A glutamate on one of the target's helices lies within reach of every helix of the starting binder. It belongs to a largely helical site where acidic side chains are interspersed with nonpolar ones. The target is a YecA family protein from Paraferrimonas, possibly a single domain of it, and the binder is a 63-residue minibinder.

Target sequence: MSLSATIQLEQIQQALRDAEIGMHPVELQAVVTGLIAGGVTLDERGWRRPFYELVNDGQKLPEEIYRKAQALYREAAAALSEGEMNFNLLLPEDDDASLAQRLEALSLWTQGFLTAIAMVQPELNKAPADLKEMIEDLGAIVQVDQDVEDNDDNEHAYTELSEYVKLVVISCFAEYGNSASENNTNPTIH

Starting binder: SKSELAKRFRELVIKSIKFWLRRKDSEEREELLKKADEYIDKYENGEITLAELLRFVRDEILR

The two are predicted to dock like this:
């Protein structure tokens, strides 16, 4: 049974507070997604060391946070590997967060993704021209002004930007995503 | 403004589509880009939703 984004984020937030880790709960999915899109081996081990480096200075996380990260990792790896835009960003819902809070979450999500993919993909700066521009667009989204009017136009803009981030994530995975060595992950990188 | 954002979104979507079509021959690529322009026009005119535009991308571009 899948939990709503609100419930998942609340549980992650509580676990992070209990561990005194000062990251926004959306960053947990963003980091594992960036590692996957950057080409880590899609098994139970290959993502862990870069993950700990990014989120806890290389130190292991408390069990509760690790289990949540592992679940998000498995879900993202499966969704991205299946294609067809099955992957979705784990972001606060509009019923539960102001537009400013959602823009902040989107900015932090995007930053976490970029940091993670850059850490594990040494050839990111040599991406095909259109993909390189798409990755640069994510840098601009990180910088988006969060202090905006709460109106229909800005709600539509938020939705458009979040869907674009999703397209860039999927495109990065298509370019750099790794097959588990001999075990049926499909993207071939040349 | 809304106008500036709308210009950015079309540009962003087309950029994504060009990336995905890079392996297609030039004739097929041109046909799909023309179709993409038509779908984006309809989206901007309110004739289709964002979800319908993204379904076109999923079904015709990303496959």
């Amino acid at each position: 049974m899948s939990l709503s984004a609100t419930i998942q984020l609340e549980q992650i937030q509580q676990a992070l507070r209990d561990a005194e880790i000062g990251m926004h709960p959306v960053e947990l999915q963003a980091v594992v997604t960036g590692l996957i899109a950057g080409g880590v081996t899609l098994d139970e081990r290959g993502w862990r060391r870069p993950f700990y480096e990014l989120v806890n200075d290389g130190q292991k996380l408390p069990e509760e946070i690790y289990r949540k990260a592992q679940a998000l990792y498995r879900e993202a790896a499966a969704a991205l590997s299946e294609g067809e835009m099955n992957f979705n960003l784990l972001l606060p819902e509009d019923d539960d967060a102001s537009l400013a809070q959602r823009l902040e979450a989107l900015s932090l999500w995007t930053q976490g993704f970029l940091t993670a993919i850059a850490m594990v993909q040494p050839e990111l700066n040599k991406a095909p021209a259109d993909l390189k521009e798409m990755i640069e667009d994510l840098g601009a989204i990180v910088q988006v002004d969060q202090d905006v009017e709460d109106n229909d136009d800005n709600e539509h803009a938020y939705t458009e930007l979040s869907e674009y981030v999703k397209l860039v994530v999927i495109s990065c995975f298509a370019e750099y995503g790794n097959s588990a060595s001999e075990n049926n992950t499909n993207p071939t990188i040349h | 403004s809304k106008s500036e954002l709308a210009k950015r979104f079309r540009e962003l979507v087309i950029k994504s589509i060009k990336f995905w079509l890079r392996r297609k021959d030039s004739e097929e690529r041109e046909e799909l880009l023309k179709k993409a322009d038509e779908y984006i026009d309809k989206y901007e005119n309110g004739e289709i939703t964002l979800a319908e535009l993204l379904r076109f991308v999923r079904d015709e571009i990303l496959r």

That glutamate is the target's Glu160. The binder's first helix runs past it and along the site, its second helix contributes a tyrosine, and its third reaches toward a target loop at Glu84 and Met85. All structures and effects here come from comparing computer predictions of the interface, and none is measured. Each variant is made from the incumbent, the best design so far, and judged against it.

Phe9Glu replaces a ring on the binder's first helix that rests against target Glu160. For binding to the target, the substitution is predicted to be strongly detrimental. The variant has no reliable docked position, so its contacts cannot be read. It probably gives up useful packing while setting one negative charge beside another.

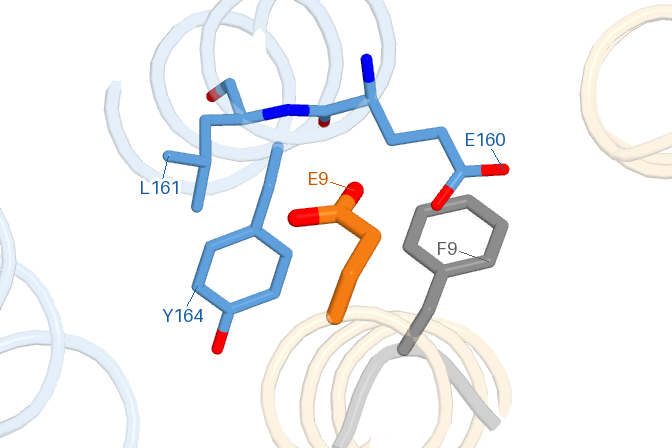
Phe9Glu near target Glu160, Leu161 and Tyr164, with the old side chain in gray, the new one in orange and target residues in blue. Throughout, dashed lines are the polar contacts of just the one model drawn; the discussion ignores those that don't recur across predictions.

Phe9Lys/Tyr43Asn changes the same ring together with the second-helix tyrosine, which hydrogen bonds to Glu160. The modelled interface is plausibly far less stable, and again the binder cannot be placed with confidence. A positive charge near Glu160 is evidently not enough to make up for the loss of both rings, though neither substitution can be blamed individually.

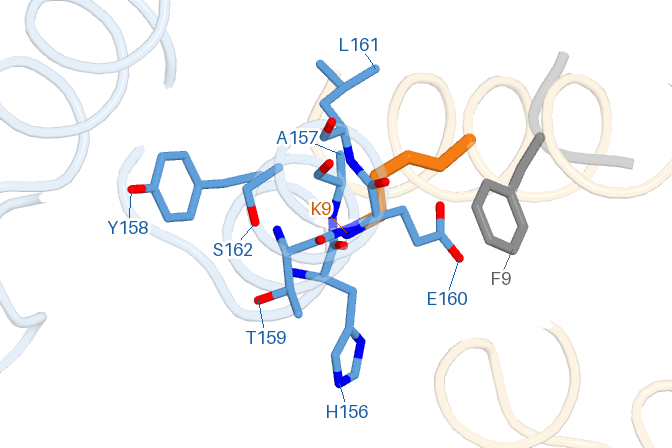
Phe9Lys, with the variant laid onto the earlier design's pose, beside target residues His156 through Ser162.

Arg22Tyr replaces a first-helix arginine that forms a salt bridge with target Glu175. Calculations indicate that it strongly disfavors complex formation. No dependable pose emerges. Tyrosine can donate a hydrogen bond but has no positive charge, so the lost ion pair is the likely cause.

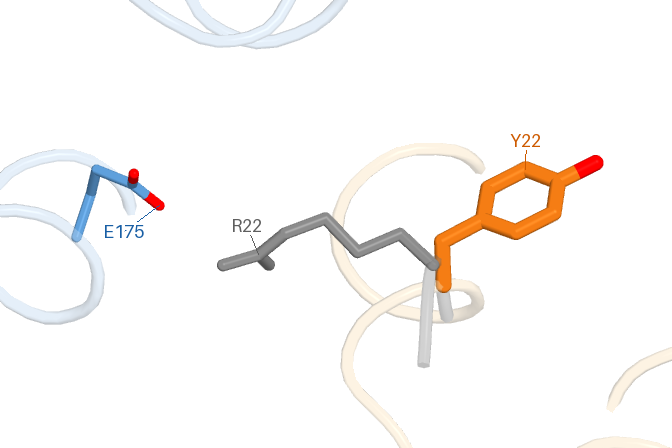
Arg22Tyr beside target Glu175.

Tyr43Leu changes only the tyrosine that hydrogen bonds to Glu160. Predicted affinity stands far below that of the incumbent, and the binder's placement becomes uncertain. Leucine is shorter and has neither ring nor hydroxyl, which probably leaves it little to offer a carboxylate.

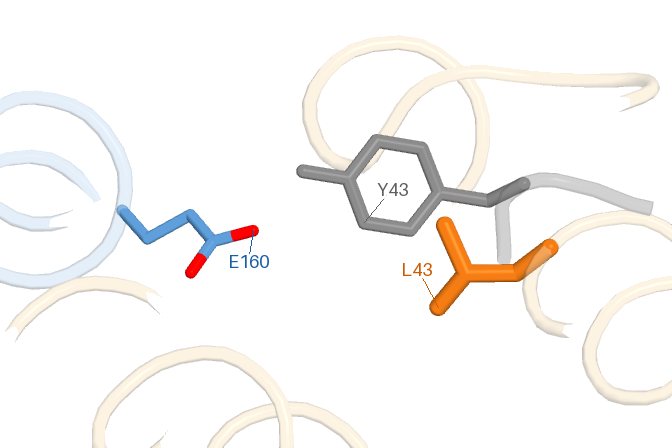
Tyr43Leu, with the variant laid onto the earlier design's pose, near target Glu160.

Arg58Val alters the third helix, where the arginine lies against target Glu84 and Met85. For binding, the substitution is predicted to be highly detrimental. Valine still touches Met85 but not Glu84, and binder Leu62 loses Met85, although binder Phe19 gains target Pro128. A short, branched side chain seems unable to span this loop as the long, positive arginine does.

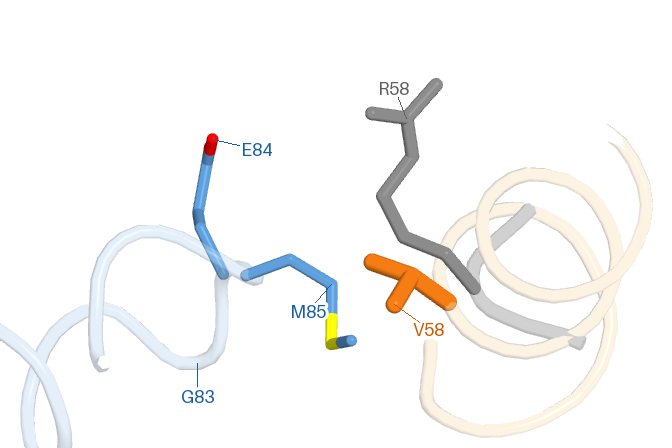
Arg58Val beside target Gly83, Glu84 and Met85.

Lys15Glu/Ser16Lys changes neighbors on the first helix. Lys15 lies against target Asp130, Glu133 and Met134 and forms salt bridges with Glu133 and Asp137, while Ser16 touches Met134. The computed interface is plausibly much less stable, with no trustworthy pose. A glutamate facing an acidic cluster is the obvious suspect, but a lysine crowding Met134 could also contribute.

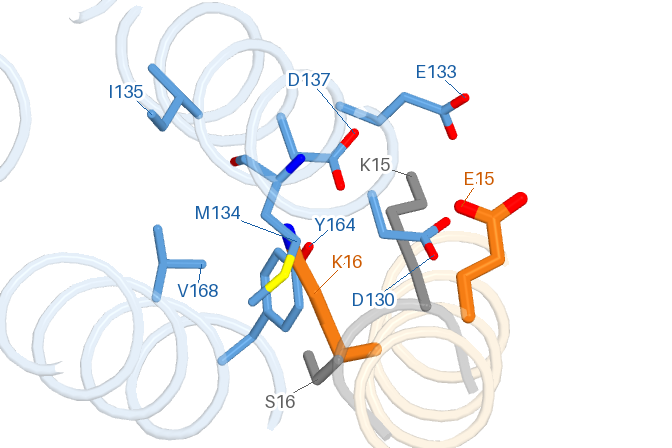
Lys15Glu/Ser16Lys, with the variant laid onto the earlier design's pose, near target Asp130, Glu133, Met134 and Asp137.

Trp20Gln replaces a first-helix tryptophan that covers target Ile170, Ser171 and Ala174 and hydrogen bonds to Ser171. According to the calculations, it heavily disfavors complex formation. The variant does not settle into a credible position. Glutamine can form hydrogen bonds, but its flexible chain may not present a donor as firmly as a ring does.

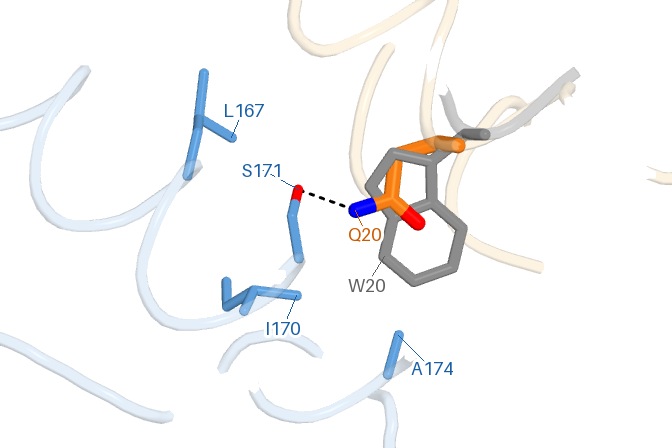
Trp20Gln near target Leu167, Ile170, Ser171 and Ala174.

Lys15Tyr changes only the lysine that pairs with Glu133 and Asp137. Expected affinity falls far below the incumbent's, and the docking is again unreliable. Since tyrosine is neutral, repulsion is not needed to spoil this position. Losing the positive charge may suffice, though the ring's bulk could also matter.

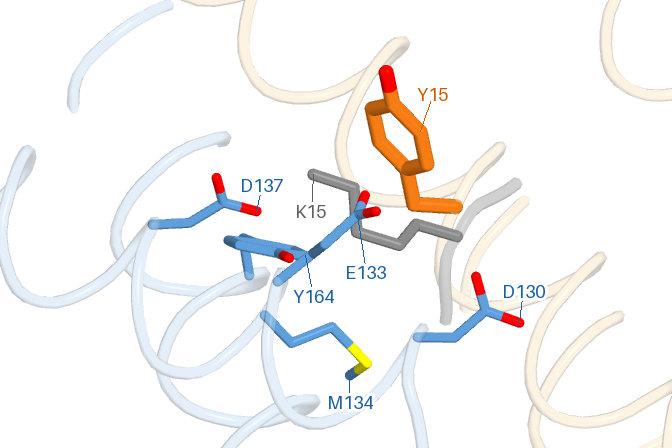
Lys15Tyr, with the variant laid onto the earlier design's pose, near target Asp130, Glu133, Met134 and Asp137.

Trp20Phe puts a different ring in place of the tryptophan that lies over Ile170, Ser171 and Ala174. The predicted effect on binding is severely detrimental. Phenylalanine still meets Ile170 and Ser171, but the hydrogen bond and the Ala174 contact are gone, and binder Ser16 loses Met134. Together with the glutamine result, this suggests that the position needs a ring and a hydrogen-bonding group in the same side chain.

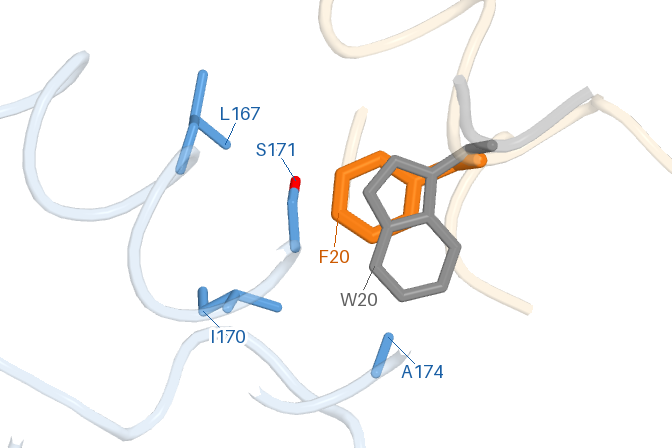
Trp20Phe near target Leu167, Ile170, Ser171 and Ala174.

Leu50Arg replaces a third-helix leucine that rests on Glu160. The interface is plausibly far less stable in the model, which finds no convincing placement. Arginine looks complementary to glutamate on paper, but the leucine may supply close nonpolar packing that a long, charged side chain disrupts.

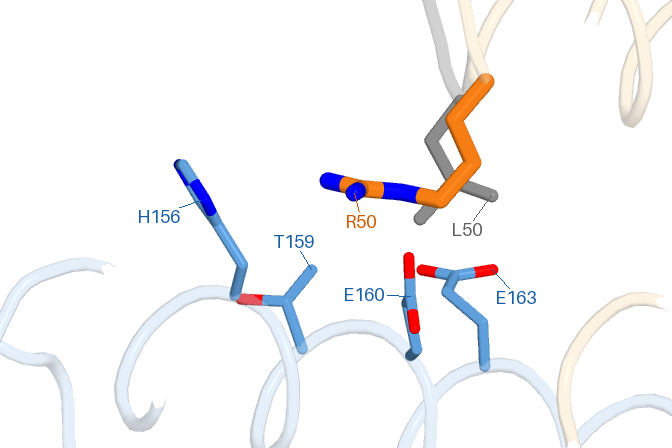
Leu50Arg near target His156, Thr159, Glu160 and Glu163.

Trp20His again replaces the tryptophan that hydrogen bonds to Ser171 and touches Ile170 and Ala174. Calculations indicate that it favors complex formation, and it becomes the incumbent. Histidine keeps the packing and hydrogen bond with Ser171 while giving up the other contacts. Binder Phe19 and Arg22 now touch Pro128, and binder Leu12 loses Asp137. Histidine shares with tryptophan a ring nitrogen able to donate a hydrogen bond, and its smaller size may let the helix seat better.

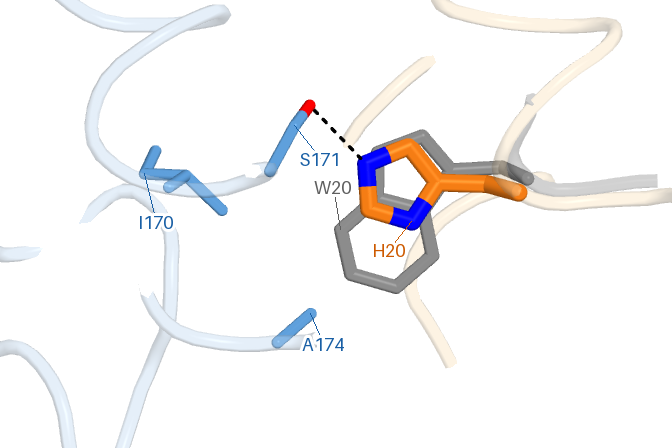
Trp20His beside target Ile170, Ser171 and Ala174.

Lys15Arg, made with His20 in place, replaces the lysine that lies along Asp130, Glu133 and Met134 and pairs with Glu133 and Asp137. Predicted affinity stands above that of the incumbent, so Arg15 is kept too. Its partners are the same as the lysine's, so the contacts alone do not explain the gain. Arginine's broad guanidinium group may engage the carboxylates with better geometry.

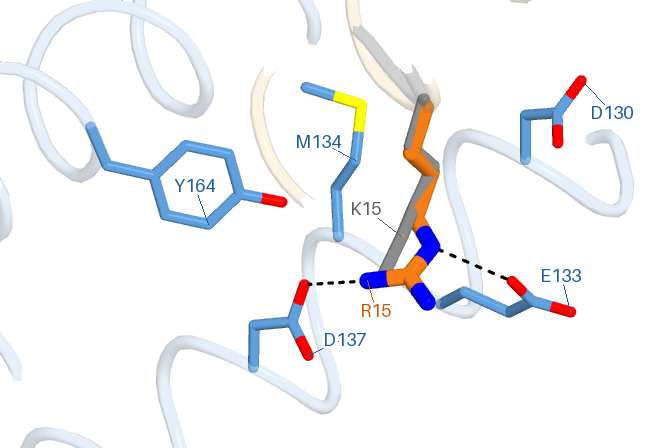
Lys15Arg among target Asp130, Glu133, Met134, Asp137 and Tyr164.

Lys2Leu/Lys18Arg changes two first-helix lysines. Lys2 only grazes target Asn154 and Ala157, and Lys18 only grazes Asp130. For binding, the pair is predicted to be beneficial, and both substitutions join the incumbent. Leu2 nestles against target Leu103, Val144, Val148, Asn154 and Ala157, while Arg18 packs against Asp130 and forms a salt bridge with it. Binder Leu5 also gains target Ala140, and binder Arg8 pairs with Asp137. Filling a mostly nonpolar pocket and adding an ion pair could each help, and their shares cannot be separated.

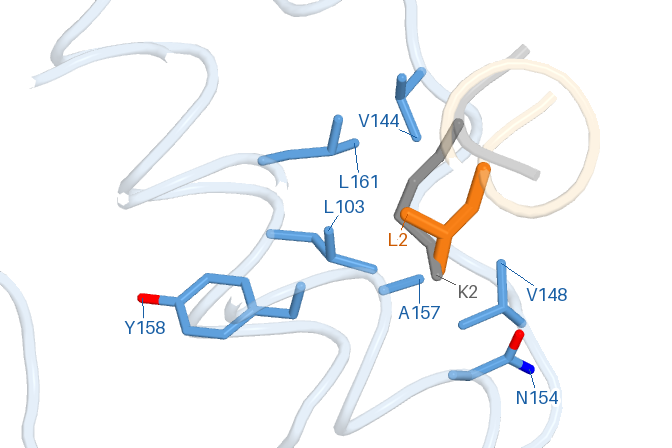
Lys2Leu among target Leu103, Val144, Val148, Asn154 and Ala157.

Leu12Met/Arg63Gln changes a first-helix leucine, which in the incumbent touches target Asp137 and Tyr164, and the terminal arginine, which has no lasting target contact. The modelled interface is plausibly about as stable as before, and the incumbent stays. Met12 keeps the leucine's partners and adds target Leu161, while Gln63 makes no lasting contact either. Position 12 seems to accept another nonpolar side chain of similar size.

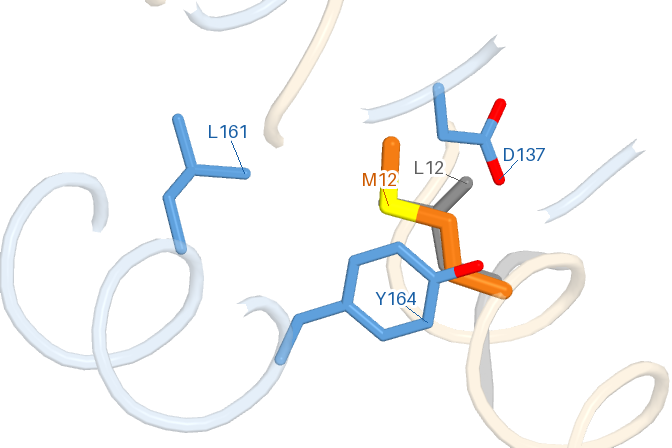
Leu12Met near target Asp137, Leu161 and Tyr164.

Ala6Ser adds a hydroxyl to a small first-helix residue that sits against Ala157. By calculation it is roughly neutral toward complex formation, and it is not carried forward. Serine keeps that contact and hydrogen bonds to Glu160, and binder Leu2 picks up Leu161. The new bond may only repay the cost of taking water away from the polar groups.

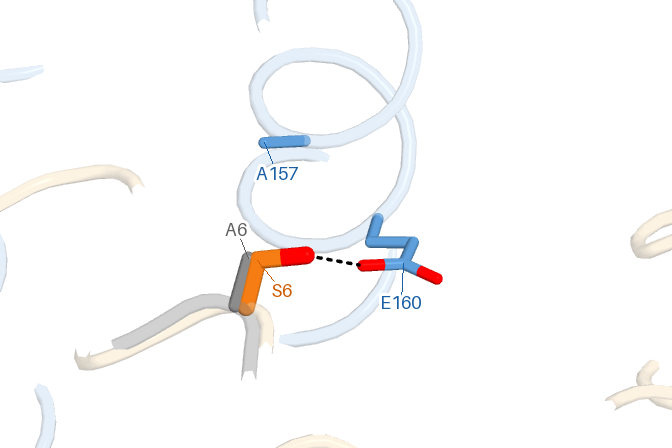
Ala6Ser beside target Ala157 and Glu160.

Tyr43Phe removes the hydroxyl from a tyrosine that, in the incumbent, hydrogen bonds to target His156 and Glu160 and also packs against His156. Predicted affinity stands below that of the incumbent, which is retained. Phenylalanine rests on Glu160 but loses the hydrogen bonds and the His156 contact, so the hydroxyl probably matters. The drop is milder than with leucine, hinting that the ring helps too, although leucine was tried in an earlier design.

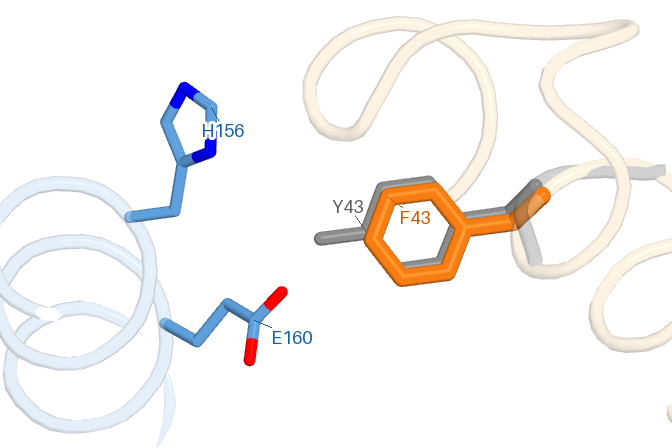
Tyr43Phe beside target His156 and Glu160.

The best design overall carries Lys2Leu/Lys15Arg/Lys18Arg/Trp20His, all on the first helix. It is predicted to bind far better than the starting design, and its interface is modelled with confidence.

Final binder: SLSELAKRFRELVIRSIRFHLRRKDSEEREELLKKADEYIDKYENGEITLAELLRFVRDEILR

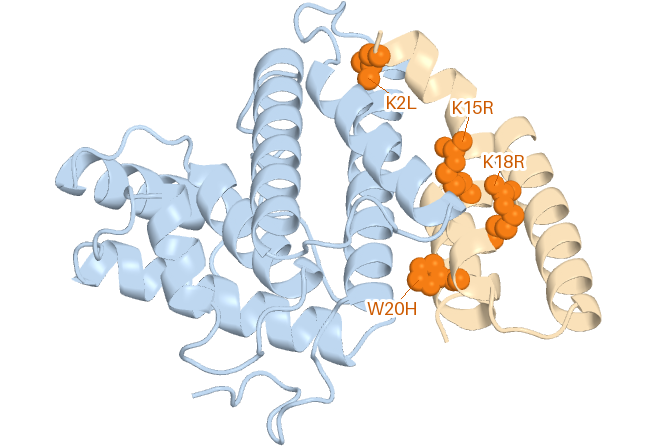
The whole final complex, with the target in pale blue, the binder in pale orange and the side chains that differ from the start as orange spheres.

For this target, the predictions favor a first helix that matches nonpolar and acidic patches in turn. At one end, binder Leu2 fills the pocket around target Leu103, Val144 and Val148, with Leu5 and Leu12 packing further along. Positive side chains then face the acids: Arg8 and Arg15 at Asp137, Arg15 also at Glu133, Arg18 at Asp130 and Arg22 at Glu175. Arginine is preferred to lysine at 15, whereas Leu2 and Arg18 are supported only as a pair. Beside Phe19, position 20 does best with a compact ring that can hydrogen bond to target Ser171.

Around target Glu160, the predictions favor packing from binder Phe9 and Leu50 and hydrogen bonding from Tyr43, while the long Arg58 reaches the loop at Glu84 and Met85. Positions 6, 12 and 63 appear to tolerate modest changes. The things to avoid are charged side chains at 9 or 50, loss of the positive charge at 15 or 22, a short side chain at 58, and loss of either the ring or the hydrogen-bonding group at 20 or 43.